Designing a minibinder against a PD(D/E)XK endonuclease domain

A tryptophan on one of the target's helices was the most distinctive residue of this site, which also held small nonpolar side chains and several charged ones. The target was a PD(D/E)XK endonuclease domain-containing protein from Acidobacteriota, and the binder was a 68-residue helical miniprotein. All structures and binding outcomes here were computed, not measured.

Target sequence: MTNEGRDIKNHKKRGEWAELQFMARAAEHGLNVARPWGDSQRYDVGIEYKGRLLRVQVKCTIHKHPDGLAYVSTTRGHNGCGHYTRAQIDFLAVYIAPEDIWYIFPSSVSTTLQWSVYLRPHWKGHKYERYREAWHLLRGKKRRARDASAP

Starting binder: EEVRLSGLEFAAGGEDPAIRAVLHLIVNSKSLSKSQRLNVLRKMLRRTKNPSTRRAILRAMKEVRARD

Folding the sequences together gives this model.
Amino acid sequence: MTNEGRDIKNHKKRGEWAELQFMARAAEHGLNVARPWGDSQRYDVGIEYKGRLLRVQVKCTIHKHPDGLAYVSTTRGHNGCGHYTRAQIDFLAVYIAPEDIWYIFPSSVSTTLQWSVYLRPHWKGHKYERYREAWHLLRGKKRRARDASAP
Amino acid sequence: EEVRLSGLEFAAGGEDPAIRAVLHLIVNSKSLSKSQRLNVLRKMLRRTKNPSTRRAILRAMKEVRARD
């Protein structure tokens, strides 16, 4: 819905809108949702499942690459342009608003991303296809998934 | 860095507690416009097949429409 993307061009409103979209999708997948108290938290959304609490940073993009196939999102934290560390968050969730598609990156992966990430939601061979709609990672379905993909 | 689950407490009396908590957060958002709140709810409704959850979403949409 291109009009909805246009309606949320304000950074603060788009951030909250994307967080609510994330929480809605997480709840639909059987995950408990929480909001951090106050403005000083390093993550945007908390996810709880079977007693395990996870810290999630939410990013939203409407920015389509000129090639017409990829979307581009920043991967950096706001505080000084550094990547989020494993000590700060457990997951990075990137929303492609025009496509209504989420990419769920564990911090072991998100800390290896460049300044920005290119996402190709309609190509099954895409480098990050395994993180497309990967809500199962928030339930811990793959034990030590970070270790399984680590070099 | 304490995580608060207060939204979940609001959902305790109904269908899926997580869904009810999210609906409460959407309806009561102070920074999103009526149109933006309805946008989130419509997307939830399109994805949801469970009749009870659909009814809860529709009630939330009515509440959003009735507000300023």

Each round added mutations to the reference, the best binder so far, which changed only when a variant beat it.

Round 1 made R47Q in binder helix 2, where Arg47 formed salt bridges with target Glu28 and Asp100 and lay against the like-charged Arg25. The mutation was predicted to be very harmful. No reliable pose emerged, probably because neutral glutamine could not replace those charge pairs.

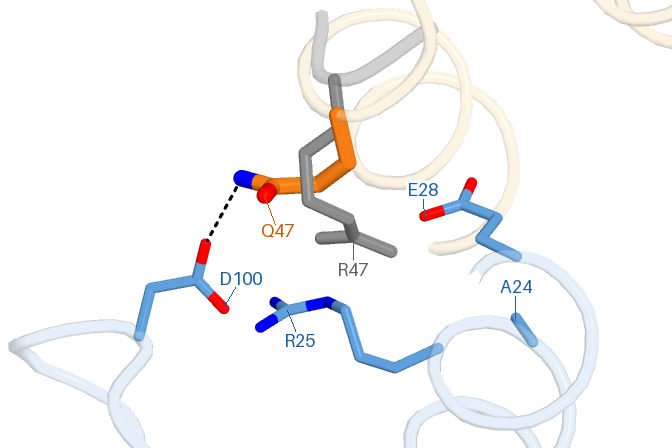
R47Q near target Arg25, Glu28 and Asp100, with the old side chain gray, the new one orange and target residues blue. In every panel, a dashed line is a polar contact in that particular model; the discussion ignores those that don't recur across predictions.

Round 2 combined V3I and V40H. Binder loop residue Val3 grazed target Ala34, while Val40 in helix 2 packed against target Gln21. The prediction was strongly harmful, and the binder could not be placed with confidence. Histidine may have crowded the interface, though neither mutation was tested alone.

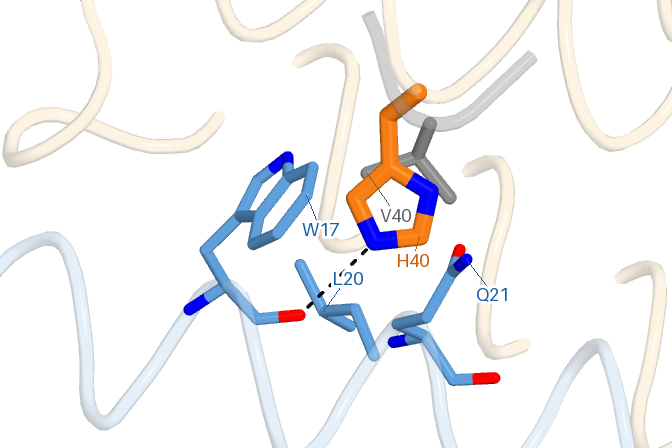
V40H beside target Trp17, Leu20 and Gln21.

Round 3 paired K43G with R47Y, replacing the binder's helix 2 lysine, hydrogen-bonded to target Tyr95, and the salt-bridging arginine. Together they were predicted to be harmful. Gly43 hardly reached target Arg25, and Tyr47 leaned on target Arg25 and Glu28. Losing positive charge near acidic residues was a plausible cause.

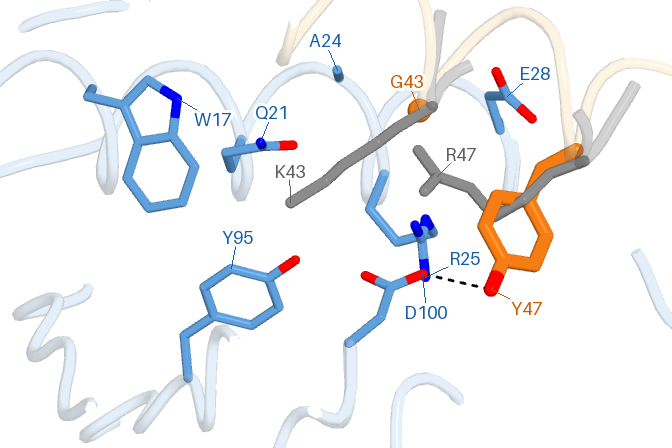
R47Y and K43G with target Arg25, Glu28, Tyr95 and Asp100.

Round 4 tried R47Y alone, again removing the bridges to target Glu28 and Asp100. It too was predicted to be harmful. Tyr47 packed against target Arg25 and hydrogen-bonded to Asp100, while binder Thr48 bonded to Glu28. Neutral hydrogen bonds apparently substituted poorly for charge pairs.

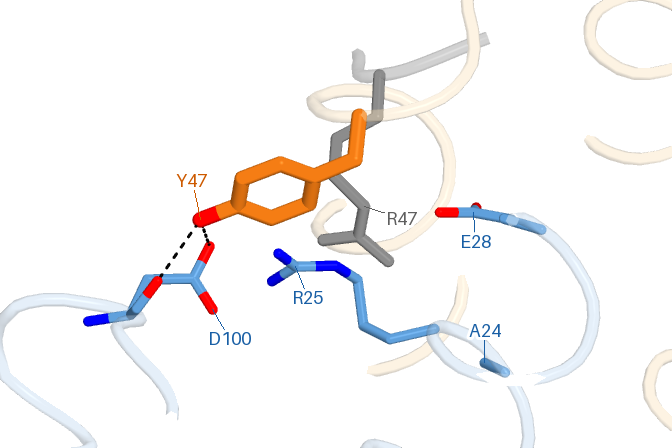
R47Y among target Arg25, Glu28 and Asp100.

Round 5 introduced N39S and T53R. Binder Asn39 in helix 2 hydrogen-bonded to target Glu4, Trp17 and Gln21, whereas Thr53 in helix 3 had no lasting contact. The pair was predicted to be helpful and entered the reference. Ser39 kept only the bond to Trp17, and Arg53 brushed target Ala27 and Glu28. The contacts did not explain the gain, although extra positive charge near Glu28 may have contributed.

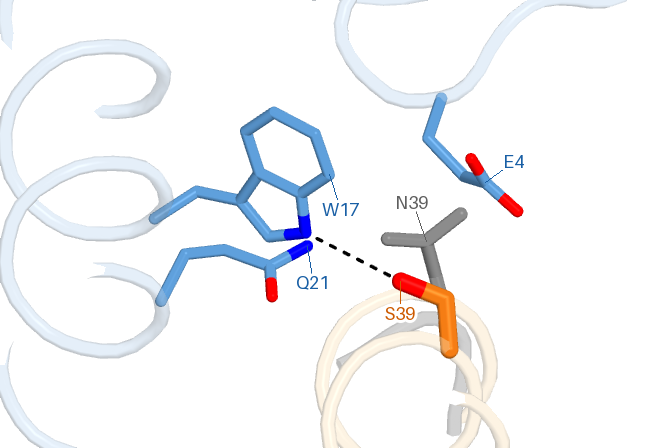
N39S with target Glu4, Trp17 and Gln21.

Round 6 brought A18S and R47L. Binder Ala18 in helix 1 rested on target Ala27, and Arg47 paired with target Glu28. The predicted effect was very harmful. Ser18 added a hydrogen bond to the target's Val33 backbone, but Leu47 merely packed against Arg25. Binder Arg53 took up a bridge to Glu28, seemingly without compensating.

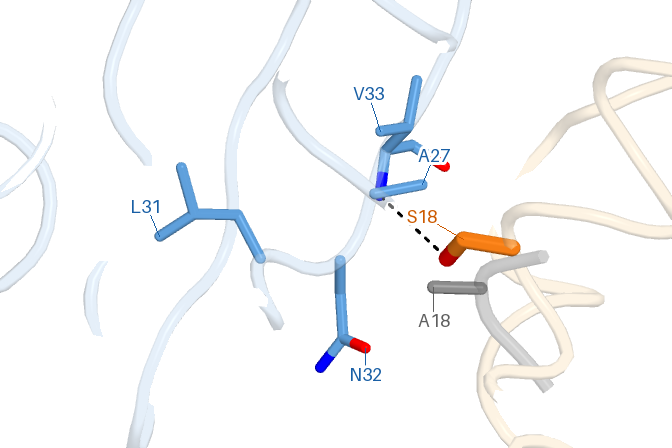
A18S near target Ala27, Asn32 and Val33.

Round 7 tested L32K and V40S. Binder loop residue Leu32 covered target Trp17 and Leu20, and Val40 met Gln21. This combination was predicted to be severely harmful. The binder shifted, with Lys32 keeping Trp17 but losing Leu20, and Ser40 touching Trp17 and bonding to Gln21. Polar replacements likely covered this nonpolar patch less well.

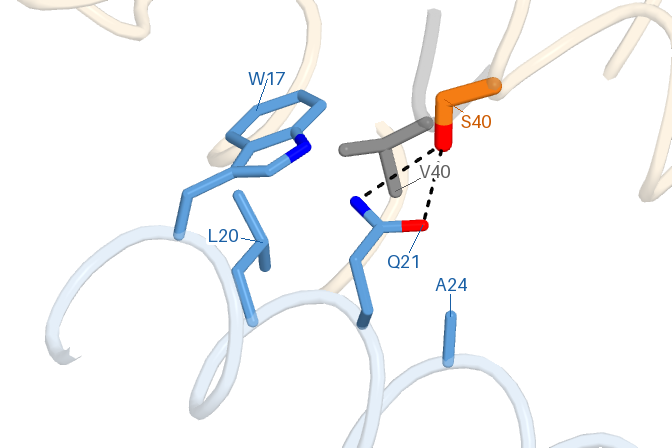
V40S beside target Trp17, Leu20 and Gln21.

Round 8 shortened binder helix 1 side chains with A18G and L25V, where alanine had contacted target Ala27 and leucine target Met23. A harmful result was predicted. Gly18 scarcely met Ala27, and Val25 touched target Arg35 instead of Met23. Thinner packing or glycine's weak helix preference could have been responsible.

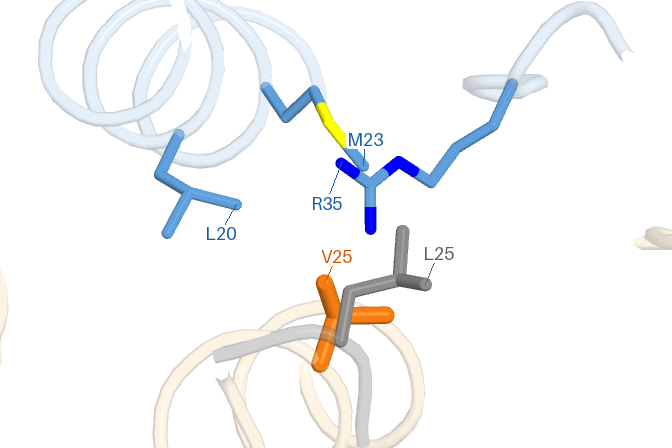
L25V with target Leu20, Met23 and Arg35.

Round 9 altered binder loops through S6E and L32Y. Ser6 skimmed target Val33, and Leu32 lay on Trp17 and Leu20. The changes were predicted to be harmful. Glu6 found no stable partner, while Tyr32 packed against target Glu16 and Trp17 and bonded to the backbone of Lys13 and Trp17. It left Leu20, so the new bonds perhaps came at the cost of nonpolar fit.

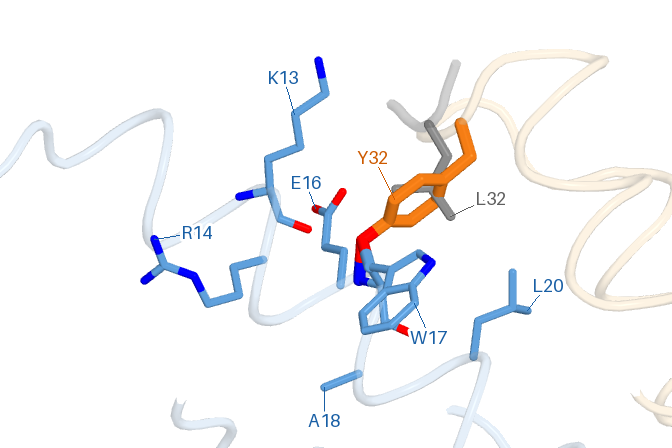
L32Y near target Lys13, Glu16, Trp17 and Leu20.

Round 10 made I26F in binder helix 1, where isoleucine sat against target Leu20. The substitution was predicted to be very harmful. Phe26 still touched Leu20, but the binder moved, suggesting that the ring was too bulky for the original fit.

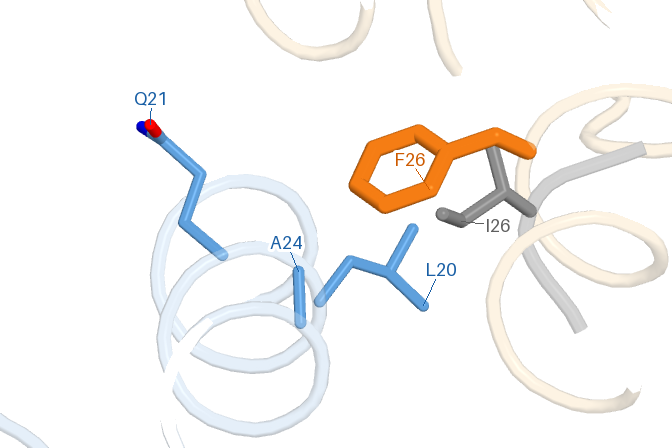
I26F against target Leu20, Gln21 and Ala24.

Round 11 joined L32V to M44E. Binder Leu32 contacted target Trp17 and Leu20, and Met44 in helix 2 covered target Ala24. The outcome was predicted to be strongly harmful. In a shifted pose, Val32 retained its partners, while Glu44 bridged to target Arg25 and bonded to Gln21 but came close to Glu28. That repulsion, with a charge placed over Ala24, may have outweighed the new bonds.

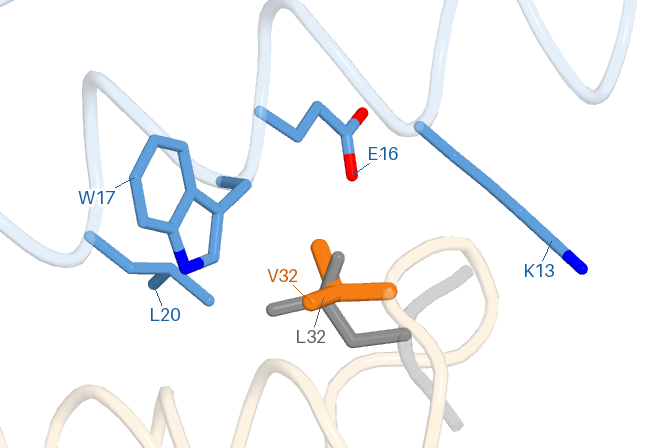
L32V among target Glu16, Trp17 and Leu20.

Round 12 applied V22Q to the binder's helix 1 valine, which nestled against target Met23 and Ala24. It was predicted to be very harmful, leaving no trustworthy pose. A longer, polar side chain probably fitted this nonpolar spot badly.

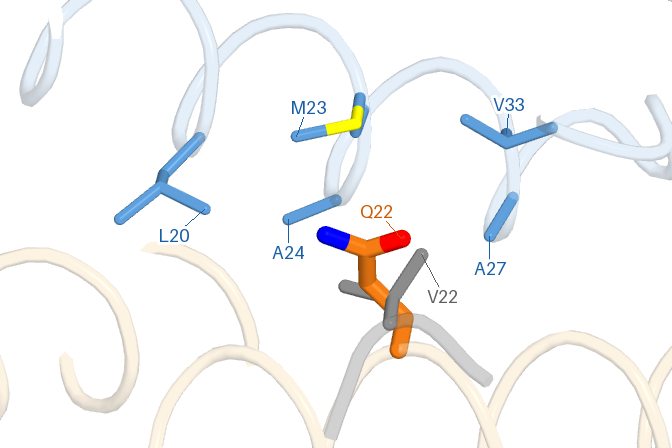
V22Q with target Leu20, Met23, Ala24 and Ala27.

Round 13 combined I26D and S39T, changing the binder's contact with target Leu20 and its hydrogen bond to Trp17. The prediction was severely harmful, again without a dependable pose. Burying aspartate against leucine was the likelier problem, but threonine's share was unknown.

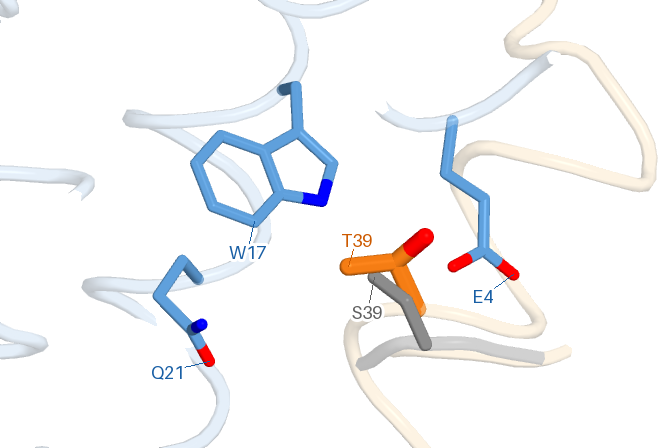
S39T beside target Glu4, Trp17 and Gln21.

Round 14 tried V3Y at the binder loop valine, which now packed against target Ala34. This was predicted to be harmless, though no improvement, and the reference stayed. Tyr3 made no persistent contact, implying that the valine's had mattered little.

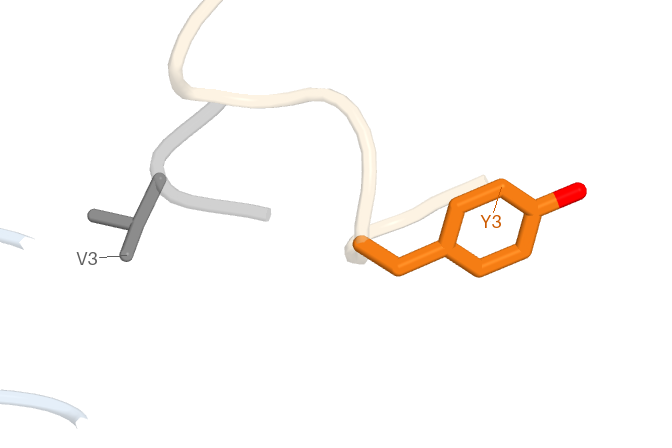
V3Y, with the old binder laid onto the new pose and no target residue close enough to draw.

Round 15 made Q36A in binder helix 2, where glutamine only grazed target Lys13 and Trp17. The mutation was predicted to be helpful and was carried forward. Ala36 lightly touched target Ile8 and Trp17. Binder Leu32 gained Lys13 but lost Leu20, Ser39 reached Glu4, and Lys43 lost its bond to Tyr95. A small, helix-favoring residue may have let its neighbors settle.

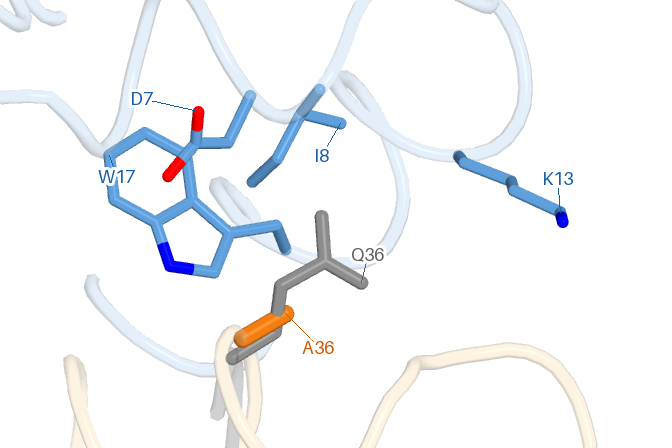
Q36A near target Ile8, Lys13 and Trp17.

Round 16 paired V3F with R47Q. Binder Val3 had no regular partner in this reference, and Arg47 bridged to target Glu28 and Asp100. The pair was predicted to be very harmful. Phe3 reached target Tyr43 and Gly46, but Gln47 only packed against Arg25. As in round 1, the lost charge was the probable cause.

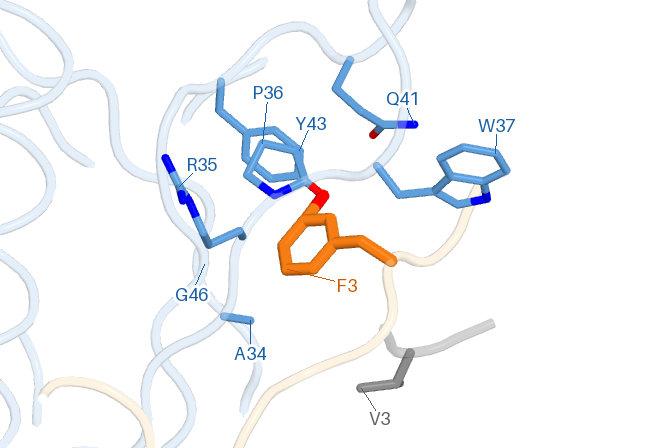
V3F near target Tyr43 and Gly46, with the old binder laid onto the new pose.

Round 17 introduced I19E in binder helix 1, where isoleucine lay across target Ala27 and Glu28. A strongly harmful effect was predicted. Glu19 kept Ala27 but approached the like-charged Glu28, and the binder shifted, consistent with repulsion.

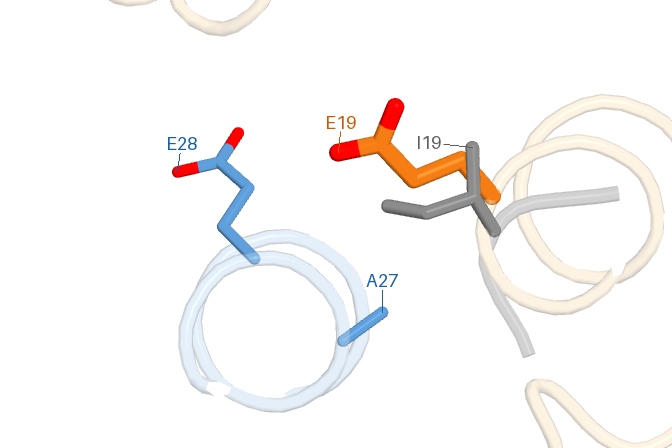
I19E facing target Ala27 and Glu28.

Round 18 tested A21K and K43R. Binder Ala21 in helix 1 had no settled contact, while Lys43 packed against target Gln21 and paired with Glu4. The combination was predicted to be helpful and became the reference. In a shifted pose, Lys21 packed against target Val33 and bonded to its backbone. Arg43 bridged to target Glu4 and Asp100, touched Trp17, and bonded to Tyr95 and the Ala97 backbone. Arginine's broad charged head likely suited this cluster, though either mutation could have supplied the gain.

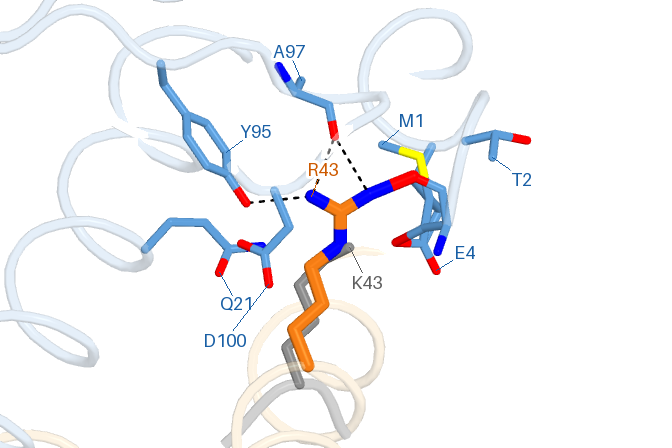
K43R with target Glu4, Tyr95, Ala97 and Asp100.

This design, carrying A21K, Q36A, N39S, K43R and T53R, was the overall best. It had a confidently modelled interface and was predicted to bind far better than the start.

Final binder: EEVRLSGLEFAAGGEDPAIRKVLHLIVNSKSLSKSARLSVLRRMLRRTKNPSRRRAILRAMKEVRARD

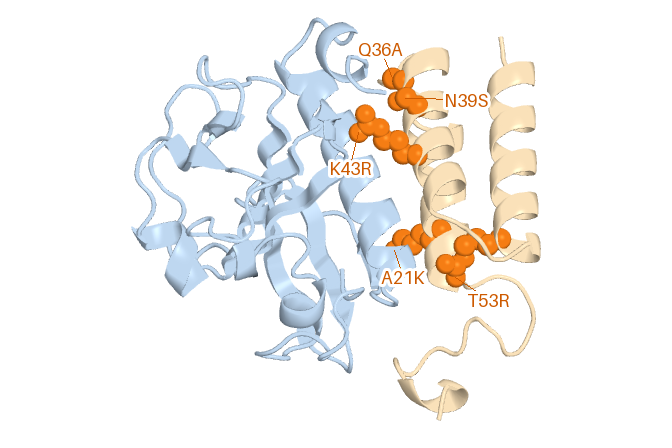
The final complex, with the target pale blue, the binder pale orange and side chains differing from the start as orange spheres.

Overall, the predictions favored a snug nonpolar center bordered by positive charge. Binder Ile19, Val22 and Ile26 suited the target helix running from Leu20 to Glu28, with binder Ala18, Leu25, Leu32, Val40 and Met44 completing the cover out to Trp17. Arginine was preferred at binder position 47, facing target Glu28 and Asp100. On joint evidence only, so were arginine at 43 and 53, lysine at 21 and serine at 39, while alanine at 36 helped by itself.

The predictions argued against neutralizing binder position 47, placing acids near target Glu28, putting polar groups in the nonpolar center, or fitting an aromatic ring at binder position 26. Added hydrogen bonds were no guarantee of better predicted binding when packing or charge pairing was lost.